The target was P53 and DNA damage-regulated protein 1.

Target sequence: MGTDKIESSLCEIEVVAEQILANKQQIVDLDRKRNQIREAIRVLSKTHGEKKSWVCMSNMFIKMPEKSTKSILEKDYDKLDIEINSLRKTLKTEMNQLRDLENQDALTGFDLKPLSNQEIKAIESLI

Starting minibinder sequence: QIARLRREIRRLKREIERLWRENREVGPRDPLIGAALGSQIIVLAIEGLDAEEALEEAEREARRQ

Folding the sequences together gives this model.
């Protein structure tokens, strides 16, 4: 009876920790793409103007008007920004769920445990 | 205020790392201290997420201007 409750609570903690790890990895991947776009925009801002130019990004050559290319990249940046922000809100919700589950165990009072390996990994991914 | 938020996030991450190392050393030998360190780490991690959200908003505002 009590052992089943403890086992169910630990399973819930592990599920939430897995969700945190997955969402953090997706944020990292999207942030990398966002940074690449930011650098490309910075480079285009330095080419000073309205000329068409060849842009080398990721071993590709693109011949486009500099203003049109910059506008496309700014739109893509904003799209990634919105997606990353949404995932960060989800991540915050998941961390609050983890805290609430940990507080439930503390309130039962007798068999408090250090963070599980999966909880440690989830928190480590946030640093 | 962007620079201030970046400094706060770095400080929080260093503090979490310090507590995490302490938890790995002490937690297995003392479960109550391990649980207390774990709870503190989670609270600081949530504070870090709040600061990162504020930083993203501040950076977004700066781009619009």
């Amino acid at each position: 009876m009590g052992t089943d409750k403890i086992e169910s609570s630990l399973c819930e903690i592990e599920v939430v920790a897995e969700q945190i790890l997955a969402n953090k990895q997706q944020i990292v991947d999207l942030d990398r793409k966002r940074n690449q776009i930011r650098e490309a925009i910075r480079v285009l801002s330095k080419t000073h103007g309205e000329k068409k130019s060849w842009v080398c990004m990721s071993n590709m050559f693109i011949k486009m008007p500099e203003k049109s290319t910059k506008s496309i990249l700014e739109k893509d940046y904003d799209k990634l920004d919105i997606e990353i922000n949404s995932l960060r809100k989800t991540l915050k919700t998941e961390m609050n769920q983890l805290r609430d589950l940990e507080n439930q165990d503390a309130l039962t009072g007798f068999d408090l445990k250090p963070l599980s390996n999966q909880e440690i990994k989830a928190i480590e991914s946030l640093i | 205020q962007i620079a201030r938020l970046r400094r706060e996030i770095r400080r929080l991450k260093r503090e979490i790392e310090r507590l995490w190392r302490e938890n790995r050393e002490v937690g297995p030998r003392d479960p109550l201290i391990g649980a207390a360190l774990g709870s503190q780490i989670i609270v600081l991690a949530i504070e870090g997420l709040d600061a990162e959200e504020a930083l993203e908003e501040a950076e977004r505002e700066a781009r619009r201007q």

All structures and binding effects here were computed, and only experiments could confirm them.

The first round made the change Leu49→Gln in the binder's second helix, where leucine lay against the target's Leu91, Met95 and Leu126. This was predicted to be damaging. The variant could not be placed reliably, but a polar amide probably suited that greasy patch poorly.

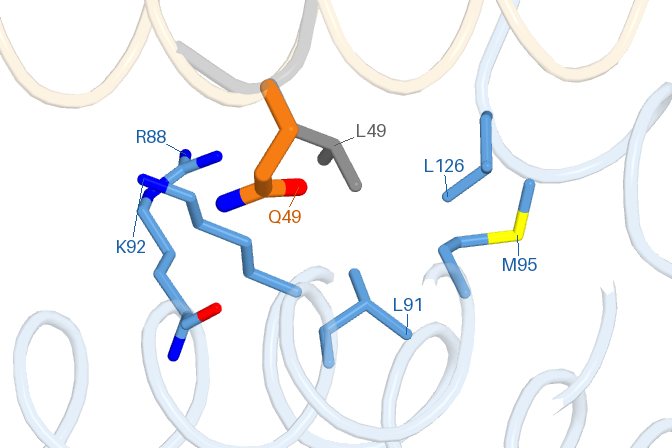
Leu49→Gln overlaid on the earlier pose, with the old side chain gray, the new one orange, and target residues including Leu91, Met95 and Leu126 blue. Here and below, any dashes link polar atoms that lie close in one sampled model; the description keeps to bonds found in a majority of the models.

Round two combined Ile41→Asn, Glu56→Ser and Arg60→Lys. Ile41 had touched target Ile123, Glu56 had paired with target Arg34 and Arg88 despite nearby acidic residues, and Arg60 had paired with target Asp81. Predictions rated the combination damaging. No dependable pose emerged, though lost nonpolar contact or lost salt bridges could have contributed.

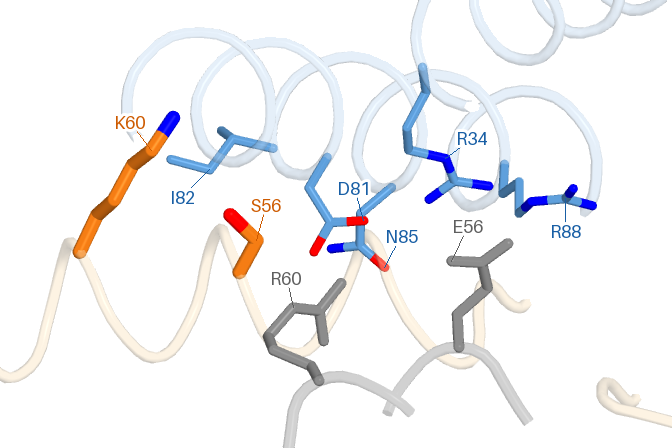
Glu56→Ser and Arg60→Lys overlaid on the earlier pose, near target Arg34, Asp81 and Arg88.

Next came Ala35→Arg, Gly38→Ala and Glu52→Phe. The old residues had, respectively, rested on target Leu112, grazed target Leu115 and formed a salt bridge with target Arg88. The set was predicted to be tolerated, with no clear gain, so the starting sequence remained the working design. The pose was too uncertain to explain why.

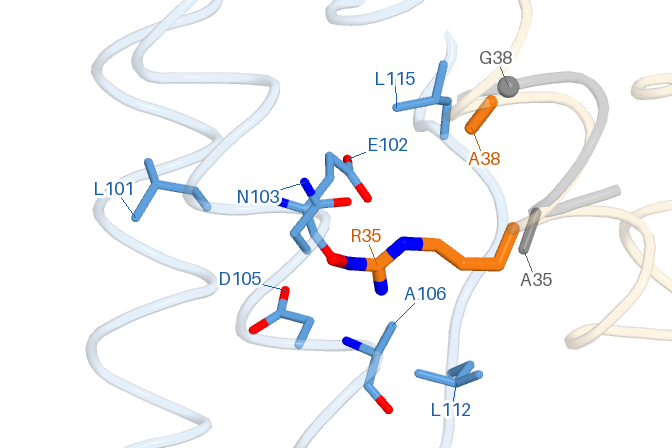
Ala35→Arg and Gly38→Ala, with target residues including Glu102, Leu112 and Leu115.

Round four tried Gly38→Arg alone, replacing the second-helix glycine that grazed target Leu115. It was predicted to be strongly advantageous and entered the working design. Arginine lay against the target's Glu102, Leu115 and Ile123 and formed a salt bridge with Glu102. Its long chain probably filled empty space while delivering a complementary charge. The binder also shifted, gaining a hydrogen bond from its Ser39 to target Arg99 while losing some packing elsewhere.

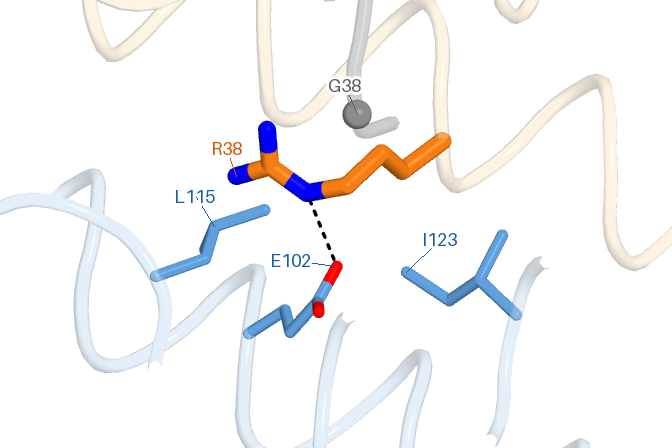
Gly38→Arg beside target Glu102, Leu115 and Ile123.

In round five, Trp20→Leu replaced a first-helix ring that covered the target's Ile120, Ile123, Glu124 and Ile127. The modelled effect was neutral, and this tolerated change was not kept. Leucine only brushed the target, but the binder moved, bringing its Lys13 onto target Ile127 and its Ala35 onto target Leu112. These contacts may have offset the loss of the ring.

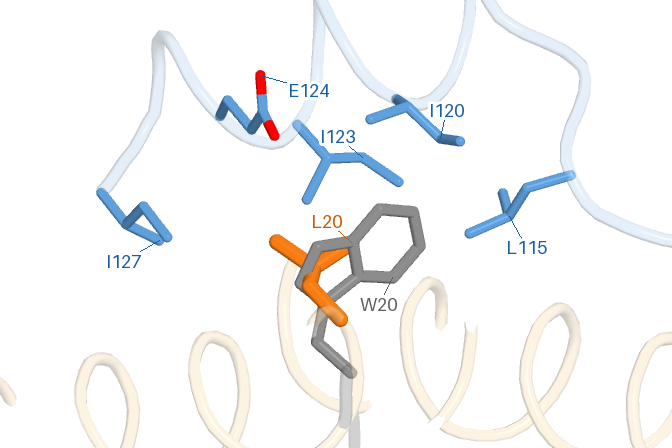
Trp20→Leu near target Ile120, Ile123, Glu124 and Ile127.

Round six joined Ile16→Val, Leu32→Thr and Arg60→Gln. Ile16 had touched target Ile127, Leu32 had touched target Ala106, and Arg60 had paired with target Asp81. Together they were predicted to be severely damaging. Without a trustworthy pose, reduced packing and the missing charge were both plausible causes.

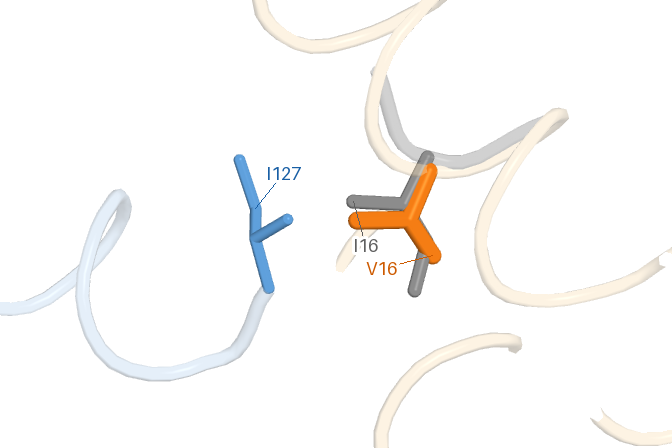
Ile16→Val overlaid on the earlier pose, beside target Ile127.

The seventh round brought Glu17→Leu, Trp20→Leu and Glu56→Gln. Glu17 and Trp20 had both contacted the patch around target Ile127, while Glu56 had bridged to target Arg34 and Arg88. The computed effect was damaging. In a shifted pose, Leu17 still touched target Ile127 and Leu20 made only glancing contacts, while Gln56 rested on target Arg88 with neither salt bridge. Since Trp20→Leu alone had been tolerated, the other changes were likelier causes, perhaps through those lost charge pairs.

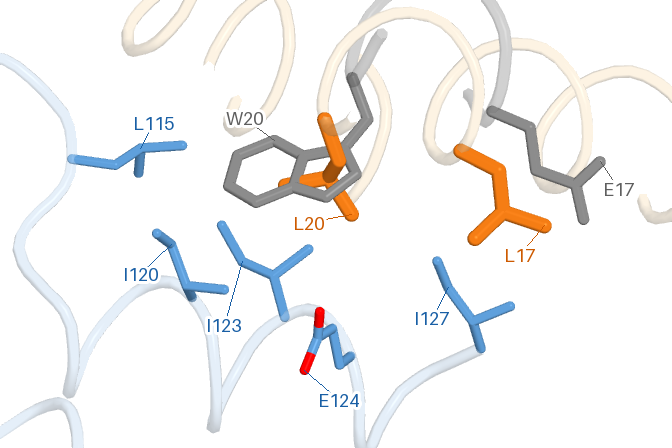
Trp20→Leu and Glu17→Leu near target Ile123, Glu124 and Ile127.

Ile46→Asn, in round eight, altered a second-helix residue nestled against the target's Lys92 and Met95. It was predicted to be highly damaging. No reliable placement was found, but asparagine probably could not replace isoleucine's nonpolar contact with methionine and the hydrocarbon part of lysine.

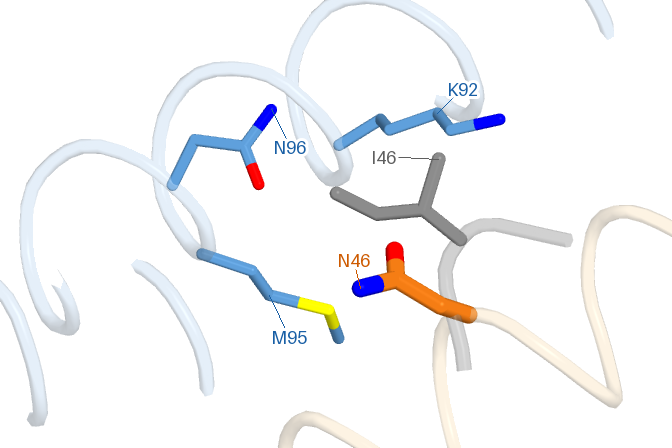
Ile46→Asn with target Lys92, Met95 and Asn96.

Round nine combined Trp20→Leu, Leu32→Ala and Val43→Glu. Trp20 had covered the patch around target Ile123, Leu32 had met target Ala106, and Val43 had leaned on target Arg99. The trio was predicted to be advantageous, and all three were carried forward. Leu20 touched the target lightly, Ala32 had no lasting contact, and Glu43 formed a salt bridge with target Arg99. A polar partner for that arginine was a plausible source of the gain, although the change was not isolated.

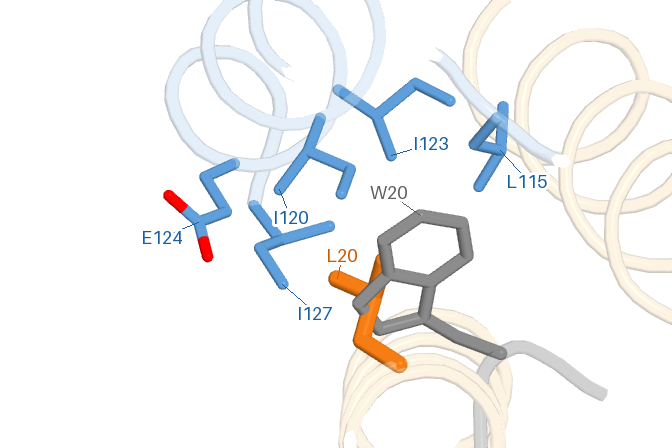
Trp20→Leu with target Leu115, Ile120, Ile123, Glu124 and Ile127.

In round ten, Leu49→Asp replaced the leucine seated against the target's Leu91, Lys92 and Met95. Predictions marked this as very damaging. Aspartate formed a salt bridge with target Arg88, but the binder's Glu52 lost its own bridge to that residue. As with glutamine earlier, a polar group seemed a poor substitute for hydrophobic packing, and burying a charge is especially costly.

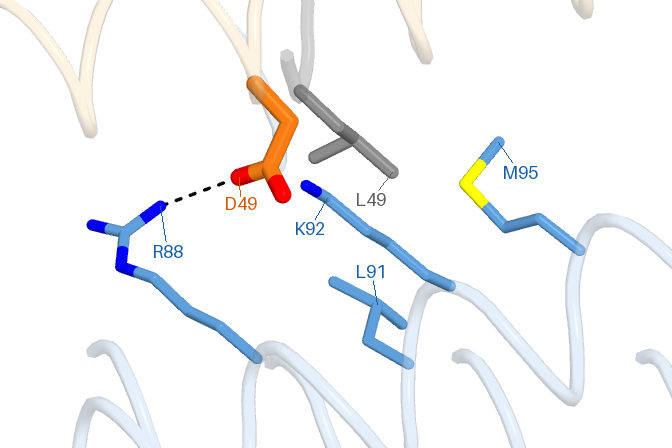
Leu49→Asp among target Arg88, Leu91, Lys92 and Met95.

Round eleven reversed a charge with Arg38→Glu. In the working design, the arginine lay along target Pro114 and Leu115 and paired with target Glu102 and Glu119. The reversal was predicted to be severely damaging. Glu38 held no steady contact and the binder shifted, probably because the two target glutamates repelled it.

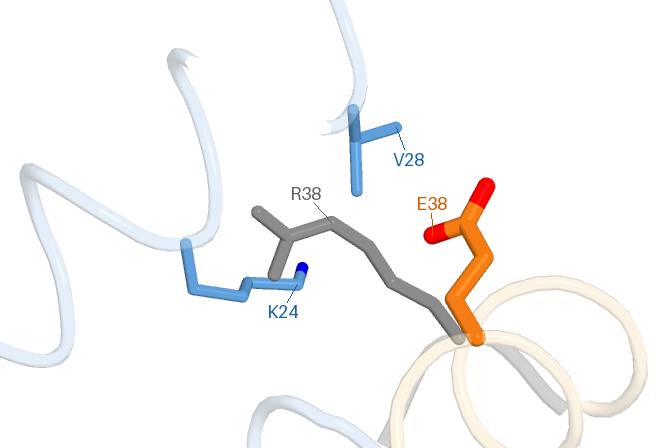
Arg38→Glu, with the old binder overlaid on the new pose and target Lys24 and Val28 shown.

Glu43→Gln followed in round twelve, removing the charge that paired with target Arg99. Predicted binding stayed about level, so the change was tolerated but not adopted. Glutamine hydrogen-bonded to the same arginine, suggesting that a neutral polar partner could serve about as well as an acid.

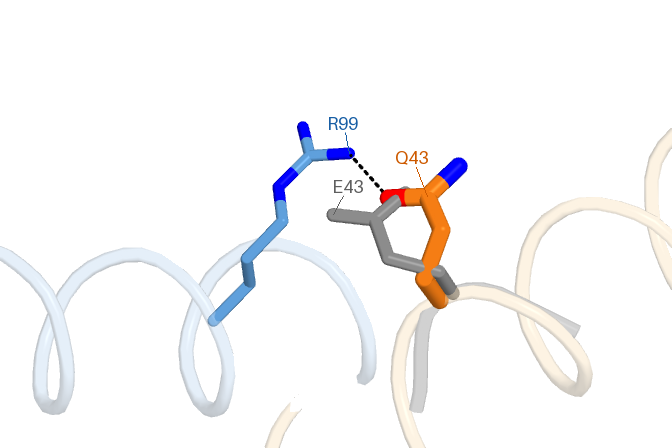
Glu43→Gln beside target Arg99.

Round thirteen made Glu17→Arg in the first helix, where glutamate touched target Ile127. This was predicted to be tolerated, without improving on the working design. Arginine kept the contact and added a hydrogen bond to that residue's backbone. The sign of the charge apparently mattered little here.

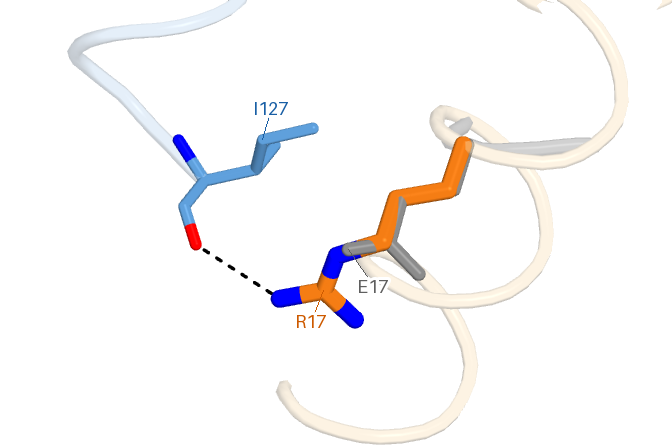
Glu17→Arg beside target Ile127.

Lys13→Arg, in round fourteen, exchanged another first-helix residue resting on target Ile127. The swap was computed to be tolerated, with little effect either way, and lysine stayed. Arginine made the same contact, as might be expected of a similarly long, positive side chain.

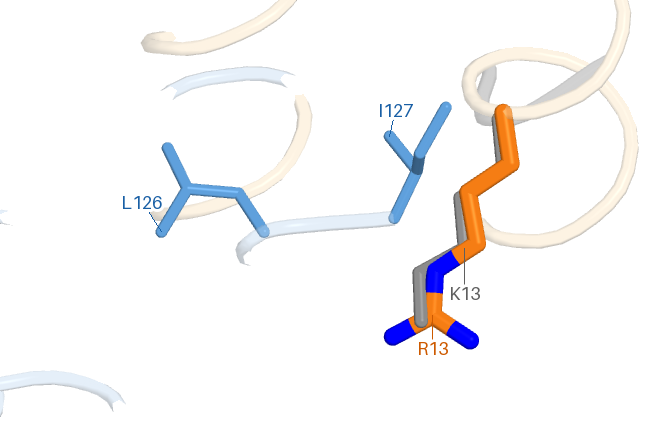
Lys13→Arg near target Leu126 and Ile127.

Round fifteen combined Ser39→Tyr, Ile42→Tyr and Leu49→Val. Ser39 had skimmed target Glu102, Ile42 had pressed on target Met95 and Arg99, and Leu49 had sat against target Leu91, Lys92 and Met95. The predicted result was strongly damaging. Tyr39 grazed target Asn103, while Tyr42 made broad contacts and hydrogen-bonded to target Glu119. Val49 touched target Lys92 and Leu126 but no longer reached Leu91 or Met95. Crowding by tyrosine or poorer filling by valine may have outweighed the added contacts, but their effects could not be separated.

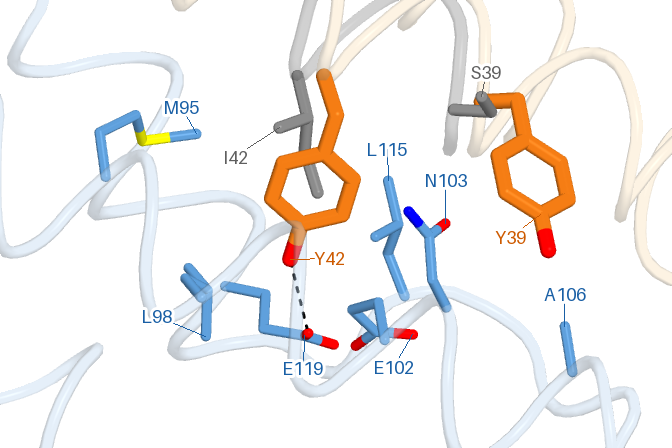
Ile42→Tyr and Ser39→Tyr with target residues including Met95, Glu102, Asn103 and Glu119.

In round sixteen, Glu43→Arg replaced the acid paired with target Arg99. It was predicted to be highly damaging. The new arginine found no stable contact, probably because it faced a like charge where glutamate and glutamine had each found a partner.

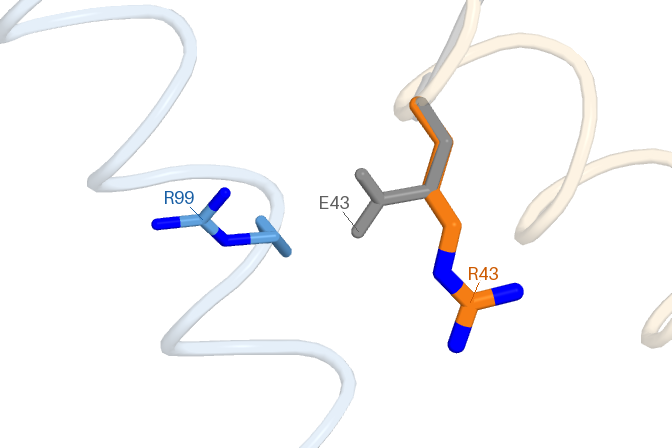
Glu43→Arg with target Arg99.

The best design overall was the one from round nine, carrying Trp20→Leu, Leu32→Ala, Gly38→Arg and Val43→Glu. Its predicted binding was far better than that of the start.

Final sequence: QIARLRREIRRLKREIERLLRENREVGPRDPAIGAALRSQIIELAIEGLDAEEALEEAEREARRQ

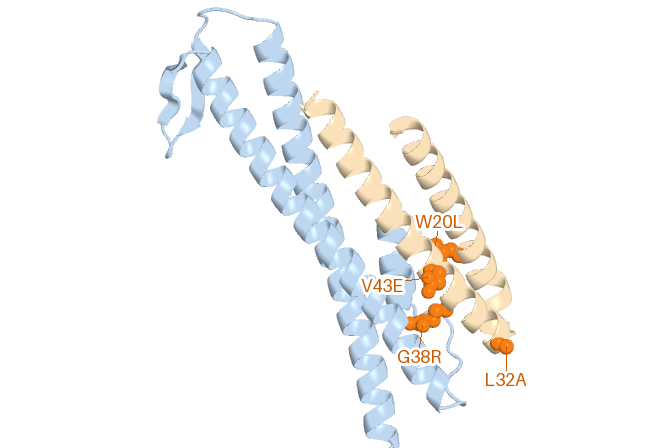
The whole final complex, with the target pale blue, the binder pale orange, and side chains that differ from the start as orange spheres.

The predictions favored a binder whose second helix laid hydrophobic side chains along the target surface around Met95. Ile46 and Leu49 had the clearest support, with Ile41 and Ile42 changed only in combinations. Beside these, the favored binder had arginine at position 38, reaching target Glu102 and Glu119, and glutamate or glutamine at position 43, facing target Arg99. Its Glu56 and Arg60 supplied further salt bridges that seemed worth keeping, although neither was tested alone. First-helix positions 13, 17 and 20, near target Ile127, accepted the single changes tried. The predictions argued against polar residues at binder positions 46 and 49, a negative charge at 38 and a positive charge at 43, and against combining tyrosines at 39 and 42 with a smaller residue at 49.